# Changing a minibinder against a polyketide cyclase

The target is a polyketide cyclase from Pseudomonadota, or possibly one domain of it.

Target sequence: MPEVSVTTEFKAPAATVWAAVGDFCGIGKWLPGIQRVEAENEGKRRRVVLPDGKAVVEDEVSRDEAAMSLSYRVVEGPMPFTGYVSTISVRPEASGCSVHWVGKFTPIGPEEKVARLVKGIYGSAMAGLKNYLGES

Starting binder: MKDIEVDESEFAGLVARLIIAFIFYFAKSPGIDEKSEKAVAKKLKNLYREIINNPKLSEKQKKELEELLDDIIDIFEDYMEYKRRKRRQ

In silico complex, binder last:
């Protein structure tokens, strides 16, 4: 089962970055290329609505506020994989912080190409987060 | 002559929109008939053409988008076969 990861450095303090990343249903504030996010299940499920009105539905699986970490899974949506579970976390660094985004999944299609696609999604999302925080 | 290039944040946004559009159009094609698949493929091709014809994109940025498209096409074929098998079950 492939695992992909992206680590992105930020100048902002870890708490500032975690305020954005840890807001599970607020991801639409910084995630590029989507129409909106709808919250369900008291904020434990997010419907990430794509420009054509279809959604990727994701459930928060676990959260650790002290470690600035959360895990989620994809429940439904038009993705070239199954069994997707991911963890995103923020780690303080000497001059800012880093965001670590890890995904594990069973690919539908060529493994290396699906893995590159997932890394591309993570990288584009992190660029959107940098733009949202004024770090571009 | 200097290369003209969009900034990193703007390019990442274009990449994200291309990825999401291709994935979404794959899933929106329920495998019902050939006309629907052709219509989706045409829309994806037009979106890709609009992005890659952006006069602000450098040759490097255009090449990266072309490589992403090639990956997406290969994924599309396997994804559609997976969907067809699930429907027959």
């Amino acid at each position: 089962m492939p695992e992909v990861s992206v680590t992105t450095e930020f100048k902002a303090p870890a708490a500032t970055v975690w305020a954005a990343v840890g807001d599970f249903c607020g991801i639409g504030k910084w995630l590029p290329g989507i129409q909106r996010v709808e919250a369900e299940n008291e904020g434990k499920r997010r419907r990430v609505v794509l420009p054509d009105g279809k959604a990727v539905v994701e459930d928060e699986v676990s959260r650790d506020e002290a470690a600035m970490s959360l895990s989620y899974r994809v429940v439904e949506g038009p993705m070239p994989f199954t069994g997707y579970v991911s963890t995103i976390s923020v780690r303080p660094e000497a001059s800012g912080c880093s965001v670590h985004w890890v995904g594990k999944f069973t690919p539908i299609g060529p493994e290396e190409k699906v893995a590159r696609l997932v890394k591309g999604i993570y990288g584009s999302a992190m660029a959107g987060l940098k733009n949202y925080l004024g770090e571009s | 002559m200097k290369d003209i290039e969009v900034d990193e944040s703007e390019f990442a946004g274009l990449v994200a929109r291309l990825i999401i559009a291709f994935i979404f159009y794959f899933a929106k094609s329920p495998g019902i008939d050939e006309k629907s698949e052709k219509a989706v493929a045409k829309k994806l091709k037009n979106l890709y053409r609009e992005i890659i014809n952006n006069p602000k994109l450098s040759e490097k940025q255009k090449k990266e988008l072309e490589e992403l498209l090639d990956d997406i096409i290969d994924i599309f074929e396997d994804y559609m076969e997976y969907k067809r098998r699930k429907r027959r079950q």

All structures and binding outcomes here are computer predictions, not measurements.

## Along the binder's first and third helices

What does changing the binder's Ala12 to Ser do to binding?

Prediction: Very little, and the starting design remains the current lead. This helix 1 residue hydrogen-bonds to target Ser124 through its backbone, which serine does just as alanine did. The added hydroxyl finds no new partner, and binder Ile19 loses touch with target Gly120.

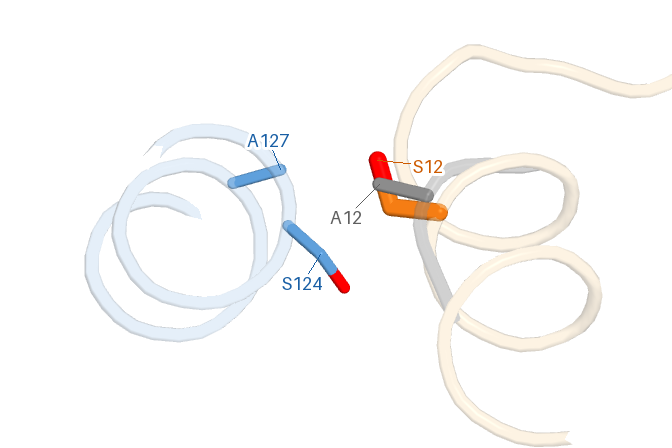
Ala12 to Ser beside target Ser124 and Ala127, with the old side chain gray, the new one orange and target residues blue. The close-ups each come from a single predicted structure, whose polar contacts are dashed; the text goes by what most predictions agree on, which may be fewer bonds.

Would Phe24 to Tyr, Ala27 to Ser and Ile75 to Asp together tighten or loosen the grip?

Prediction: Loosen it greatly, leaving no reliable bound arrangement. In the current lead, Phe24 and Ala27 on helix 1 rest against target Asp52 and Pro78, respectively. Ile75, on helix 3, nestles among target Pro80, Lys113, Val114 and Leu117. Putting a charge in that largely greasy patch is the likeliest problem, though the changes are not tested separately.

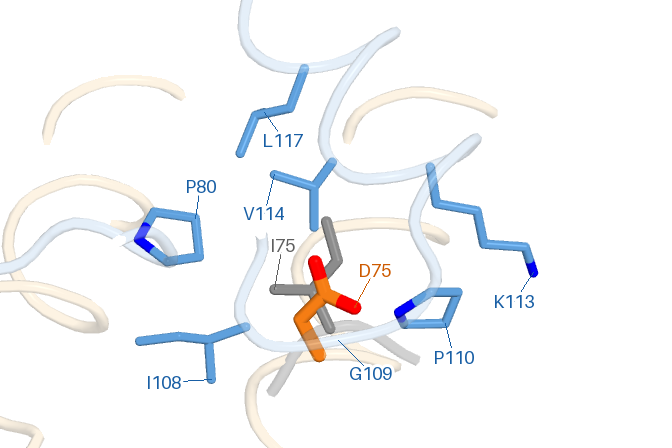
Ile75 to Asp, overlaid on the earlier pose, with target Pro80, Lys113, Val114 and Leu117.

Would a variant with Lys28 to Tyr and Asp71 to Trp bind less well than the current lead?

Prediction: Yes, far less well, and its placement on the target is uncertain. Lys28 on helix 1 only grazes target Asp52, but Asp71 on helix 3 lies against target Lys113 and forms a salt bridge with Arg116. Tryptophan cannot supply that charge pairing, and either new ring could be too bulky.

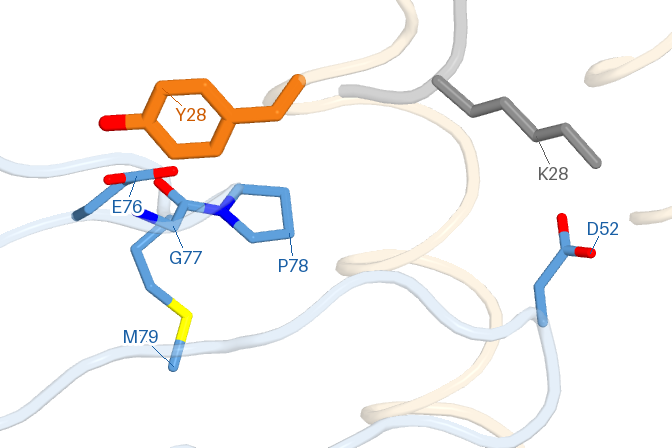
Lys28 to Tyr, overlaid on the earlier pose, near target Asp52, Pro78 and Met79.

## Around target Pro80

How do Phe26 to Met, Lys35 to Glu and Lys42 to Gln affect binding?

Prediction: It improves greatly, and this variant becomes the current lead. Phe26 on helix 1 had no lasting contact with the target, whereas methionine settles against the target loop of Pro78, Met79 and Pro80. A flexible, nonpolar chain may follow that surface better than a rigid ring. Positions 35 and 42, on helix 2, make no consistent contact before or after, so Met26 is the probable contributor, though it is not isolated.

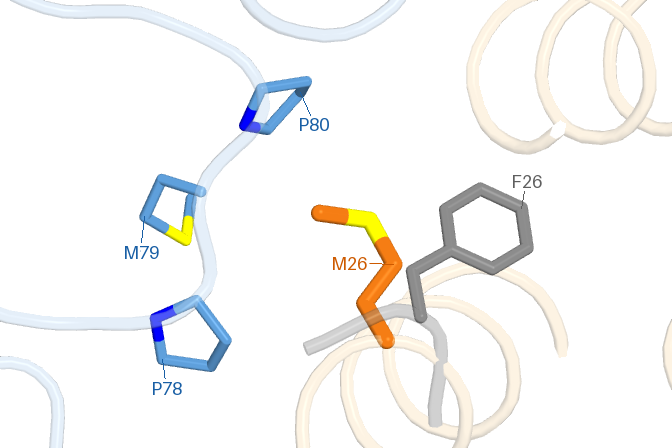
Phe26 to Met with target Pro78, Met79 and Pro80.

Do Ile75 to Asn and Tyr82 to Phe strengthen or weaken the hold?

Prediction: They weaken it sharply, and no dependable complex emerges. Tyr82, which leans on target Ile108 from helix 3, gives up only its hydroxyl, while Ile75 trades hydrocarbon for a polar amide. Both polar replacements at 75 accompany a large loss, suggesting that the patch around target Pro80 and Leu117 needs a hydrophobic partner. Neither was tried alone.

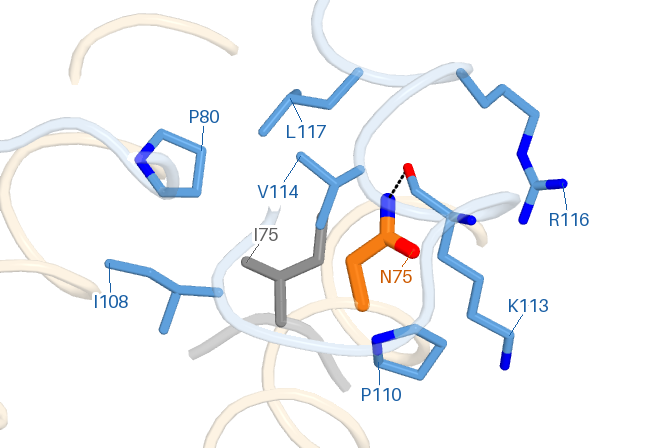
Ile75 to Asn with target Pro80, Lys113, Val114 and Leu117.

## Target Lys113, Arg116 and the neighboring helix 1 contacts

Does the binder fare worse with Asp71 to Thr and Asp74 to Leu?

Prediction: Yes, much worse. On helix 3, Asp71 forms a salt bridge with target Arg116, and Asp74 forms one with target Lys113. Both replacements still touch Lys113, but the bridges are gone. Contact alone seems a poor substitute for complementary charge on this positive stretch of target helix.

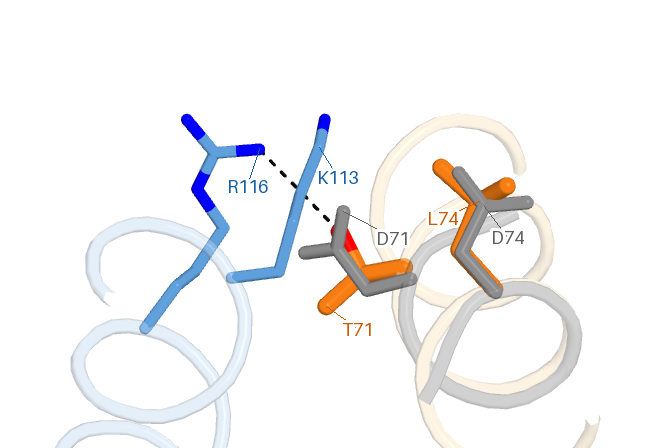
Asp71 to Thr and Asp74 to Leu with target Lys113 and Arg116.

What is the effect of Ile20 to Pro?

Prediction: Binding suffers badly. Ile20 lies against target Gly33 and Pro51, and proline keeps neither contact. Binder Met26 also loses target Pro78, although binder Ile72 picks up target Leu117. Proline lacks the backbone NH that a helix relies on, so it probably distorts helix 1 as well as removing a useful side chain.

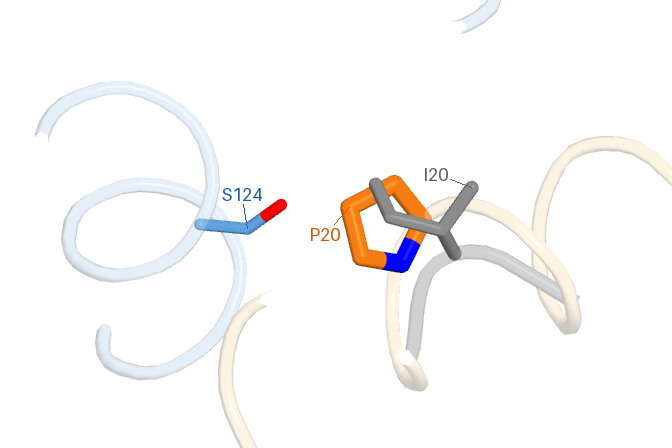
Ile20 to Pro, with the old binder overlaid on the new pose and target Ser124 shown.

Would Ala12 to Arg with Asp71 to Glu firm up or relax the grip?

Prediction: Relax it. Arg12 keeps the backbone bond to target Ser124 and reaches Ala127, while Glu71 preserves the Lys113 contact and Arg116 salt bridge. Elsewhere, binder Phe24 gains target Pro51 and binder Met26 loses target Pro80. The longer side chains may shift the fit, but the contacts do not clearly explain the decline.

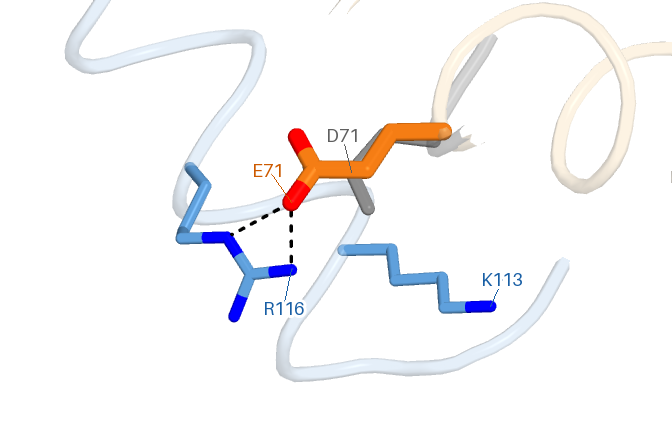
Asp71 to Glu with target Lys113 and Arg116.

Would the Glu67 to Arg variant bind more weakly than the current lead?

Prediction: No, it binds better and becomes the current lead. Glu67 on helix 3 had no persistent target contact. Arginine lies alongside target Arg116, and the backbone of binder Ala27 gains a hydrogen bond to target Lys54. Bringing positive charges together looks unfavorable, but arginines can stack their flat ends, and binder Asp71 may offset the repulsion. That could explain the gain, as could the new hydrogen bond.

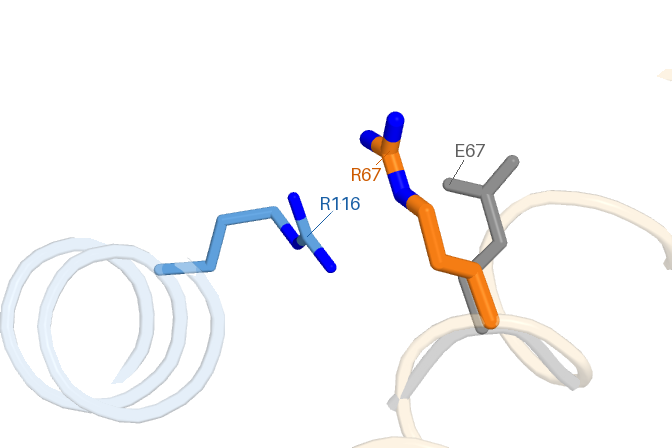
Glu67 to Arg beside target Arg116.

How does binding respond to Phe22 to Leu and Asp71 to Ile?

Prediction: It declines. Phe22 on helix 1 spans target Pro80 and Leu117, while the smaller leucine reaches only Leu117. Ile71 touches target Lys113 and Arg116 but cannot form the salt bridge. The Ala27 bond to target Lys54 and the Ile19 contact with target Gly120 also disappear, and gains around target Ser124 and Asn131 apparently do not compensate. Either change could be responsible.

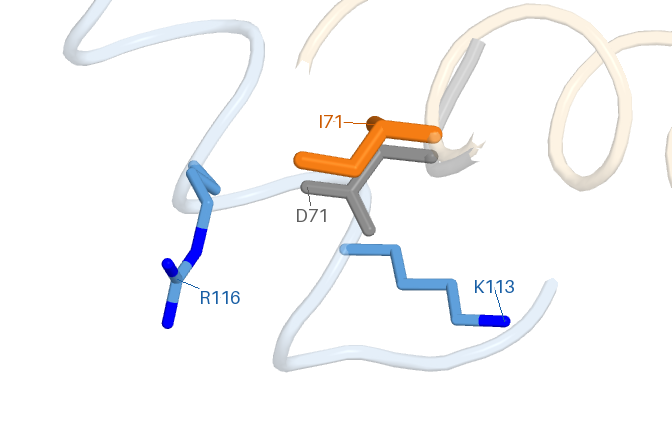
Asp71 to Ile with target Lys113 and Arg116.

## Target Asp52 and the edges of the interface

Does Lys28 to Asn tighten or loosen the hold?

Prediction: Probably neither, so the current lead keeps its lysine. Where Lys28 only brushed target Asp52, asparagine makes a hydrogen bond to it. Such a bond may be worth little by itself, since both partners could otherwise bond to water.

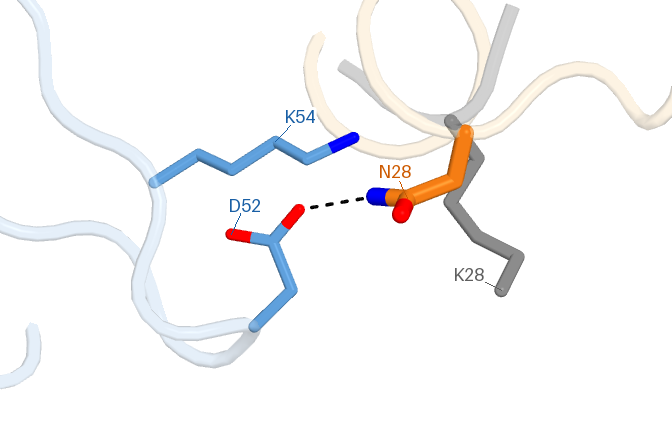
Lys28 to Asn with target Asp52 and Lys54.

Is binding poorer with Ser9 to Arg, Leu65 to Phe and Asp78 to Ala?

Prediction: Yes, it is poorer. On helix 1, Ser9 only skimmed target Ser136, whereas arginine touches and hydrogen-bonds to target Asn131. On helix 3, Ala78 swaps the aspartate's contact with target Gly109 for faint brushes with Ile108, Gly109 and Pro110. Position 65, in the same helix, has no regular target contact either way. The contacts do not single out a cause.

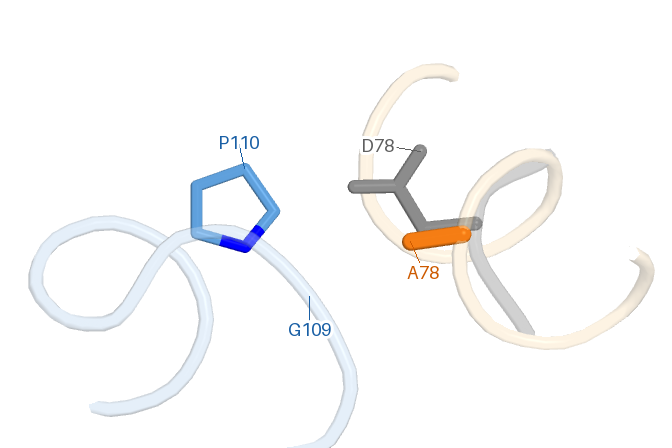
Asp78 to Ala with target Gly109 and Pro110.

What happens to binding when Ile20 to Leu is paired with Lys28 to Asn?

Prediction: It improves, and both changes join the current lead. Leu20 keeps the contact with target Gly33, and Asn28 now rests against target Asp52 as well as hydrogen-bonding to it. Binder Ile23 loses target Leu50. Since Asn28 alone made little difference on the same lead, the gain points to Leu20, by itself or in partnership. Leucine suits a helix better than isoleucine and may seat helix 1 more comfortably.

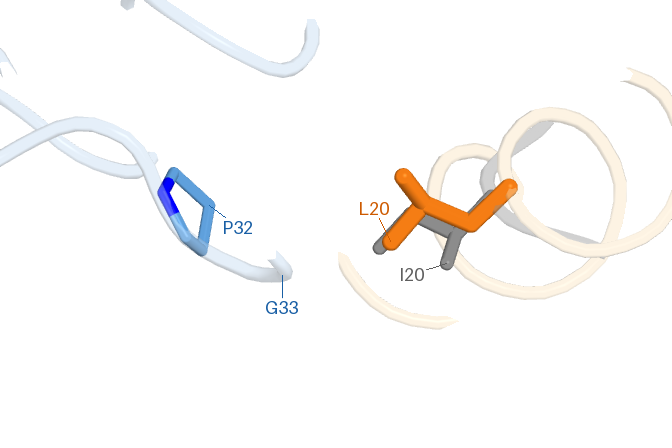
Ile20 to Leu with target Pro32 and Gly33.

Would Tyr25 to Phe and Asp78 to Ala make the grip firmer or looser?

Prediction: Likely neither, and the current lead stands. Position 25 on helix 1 has no sustained target contact with either ring. Ala78 again gives up a firm contact with target Gly109, only grazing it and Ile108. Binder Tyr79 gains target Pro80, while binder Met26 loses target Met79. Asp78 seems dispensable here.

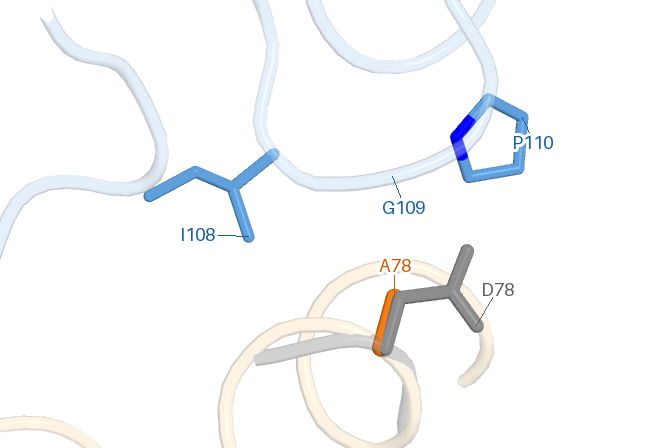
Asp78 to Ala with target Ile108, Gly109 and Pro110.

Would Ser9 to Arg, Pro30 to Asp and Glu66 to Lys leave the binder behind the current lead?

Prediction: No, it binds about as well, and the changes are not kept. Ser9 already hydrogen-bonds to target Asn131 in this lead, so arginine merely adds some surface contact. Loop position 30 and helix 3 position 66 stay out of regular contact. With Arg9 and Ala78 each now tolerated, Leu65 to Phe becomes a suspect for the earlier loss, although the combination or the different lead could also explain it.

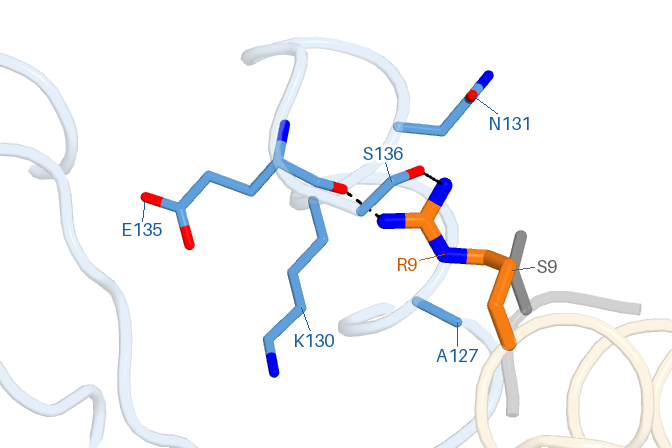
Ser9 to Arg near target Ala127, Asn131 and Ser136.

What effect do Ala12 to Pro and Phe24 to Asp have?

Prediction: Binding suffers. Pro12 touches target Ala127 but loses the backbone bond to Ser124. Asp24 meets target Leu50, Pro51 and Asp52 and hydrogen-bonds to the Asp52 backbone, yet puts negative charge beside negative charge. Binder Asn28 loses its own bond to that aspartate. New contacts form elsewhere, but the lost bonds and the repulsion plausibly outweigh them.

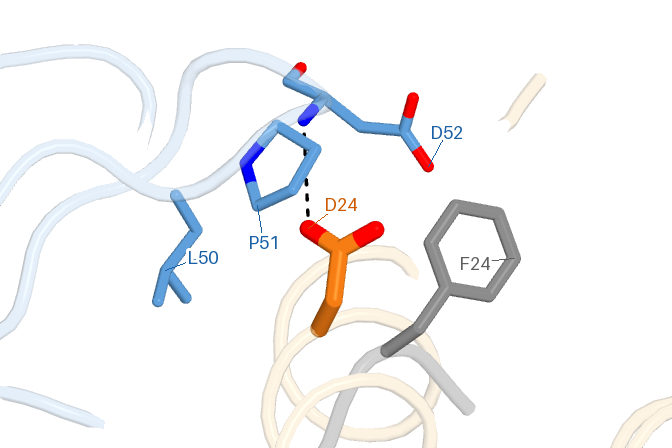
Phe24 to Asp with target Leu50, Pro51 and Asp52.

Does Phe24 to Leu strengthen or weaken the hold?

Prediction: Neither, most likely, so Phe24 stays. Leucine keeps the contact with target Asp52 and adds Leu50 and Pro51. Meanwhile, binder Met26 loses target Pro78 and Pro80, and binder Ala27 loses its bond to target Lys54. The gains and losses may cancel, and an aromatic ring appears unnecessary at 24.

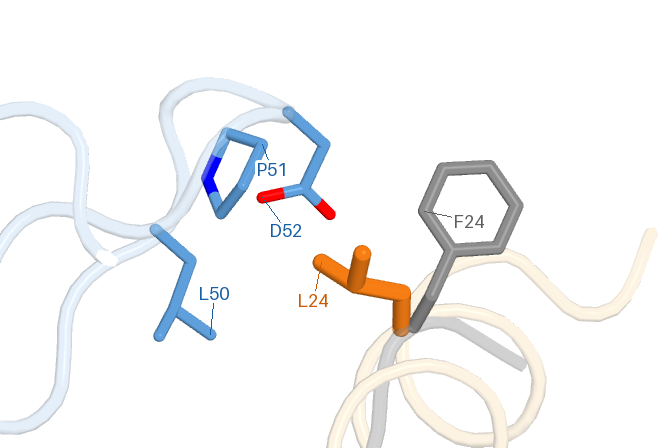
Phe24 to Leu with target Leu50, Pro51 and Asp52.

## The whole interface

The best design carries Ile20 to Leu, Phe26 to Met, Lys28 to Asn, Lys35 to Glu, Lys42 to Gln and Glu67 to Arg. It is predicted to bind far better than the starting binder, with a confidently modelled interface.

Final binder: MKDIEVDESEFAGLVARLILAFIFYMANSPGIDEESEKAVAQKLKNLYREIINNPKLSEKQKKELERLLDDIIDIFEDYMEYKRRKRRQ

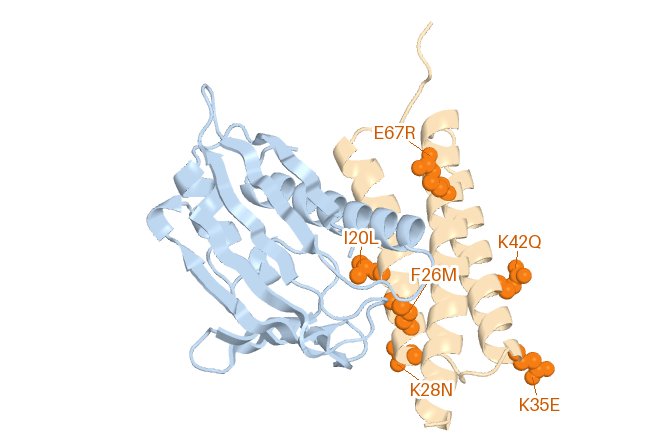
The final complex, with the target pale blue, the binder pale orange and side chains that differ from the start as orange spheres.

The predictions favor a hydrophobic center built from helices 1 and 3. Binder Ile19, Phe22, Ile23, Met26 and Ile75 cover the target's Pro78 to Pro80 loop and the helix around Leu117. Methionine at 26 and isoleucine at 75 look especially useful, though the evidence comes from combined changes. Binder Tyr79 and Tyr82 extend this surface to target Ile108.

Beside that center, the predictions favor aspartates at binder positions 71 and 74, facing target Arg116 and Lys113, with arginine at 67. Every variant that replaced Asp71 fared worse, even with glutamate, though each carried another change. Along helix 1, they favor leucine at 20, paired with asparagine at 28 to meet target Asp52. Phenylalanine or leucine serves at 24, and alanine or serine at 12, whose backbone bonds to target Ser124.

The predictions argue against proline within helix 1, polar residues at 75, losing the helix 3 salt bridges and, more tentatively, an acid at 24 beside target Asp52.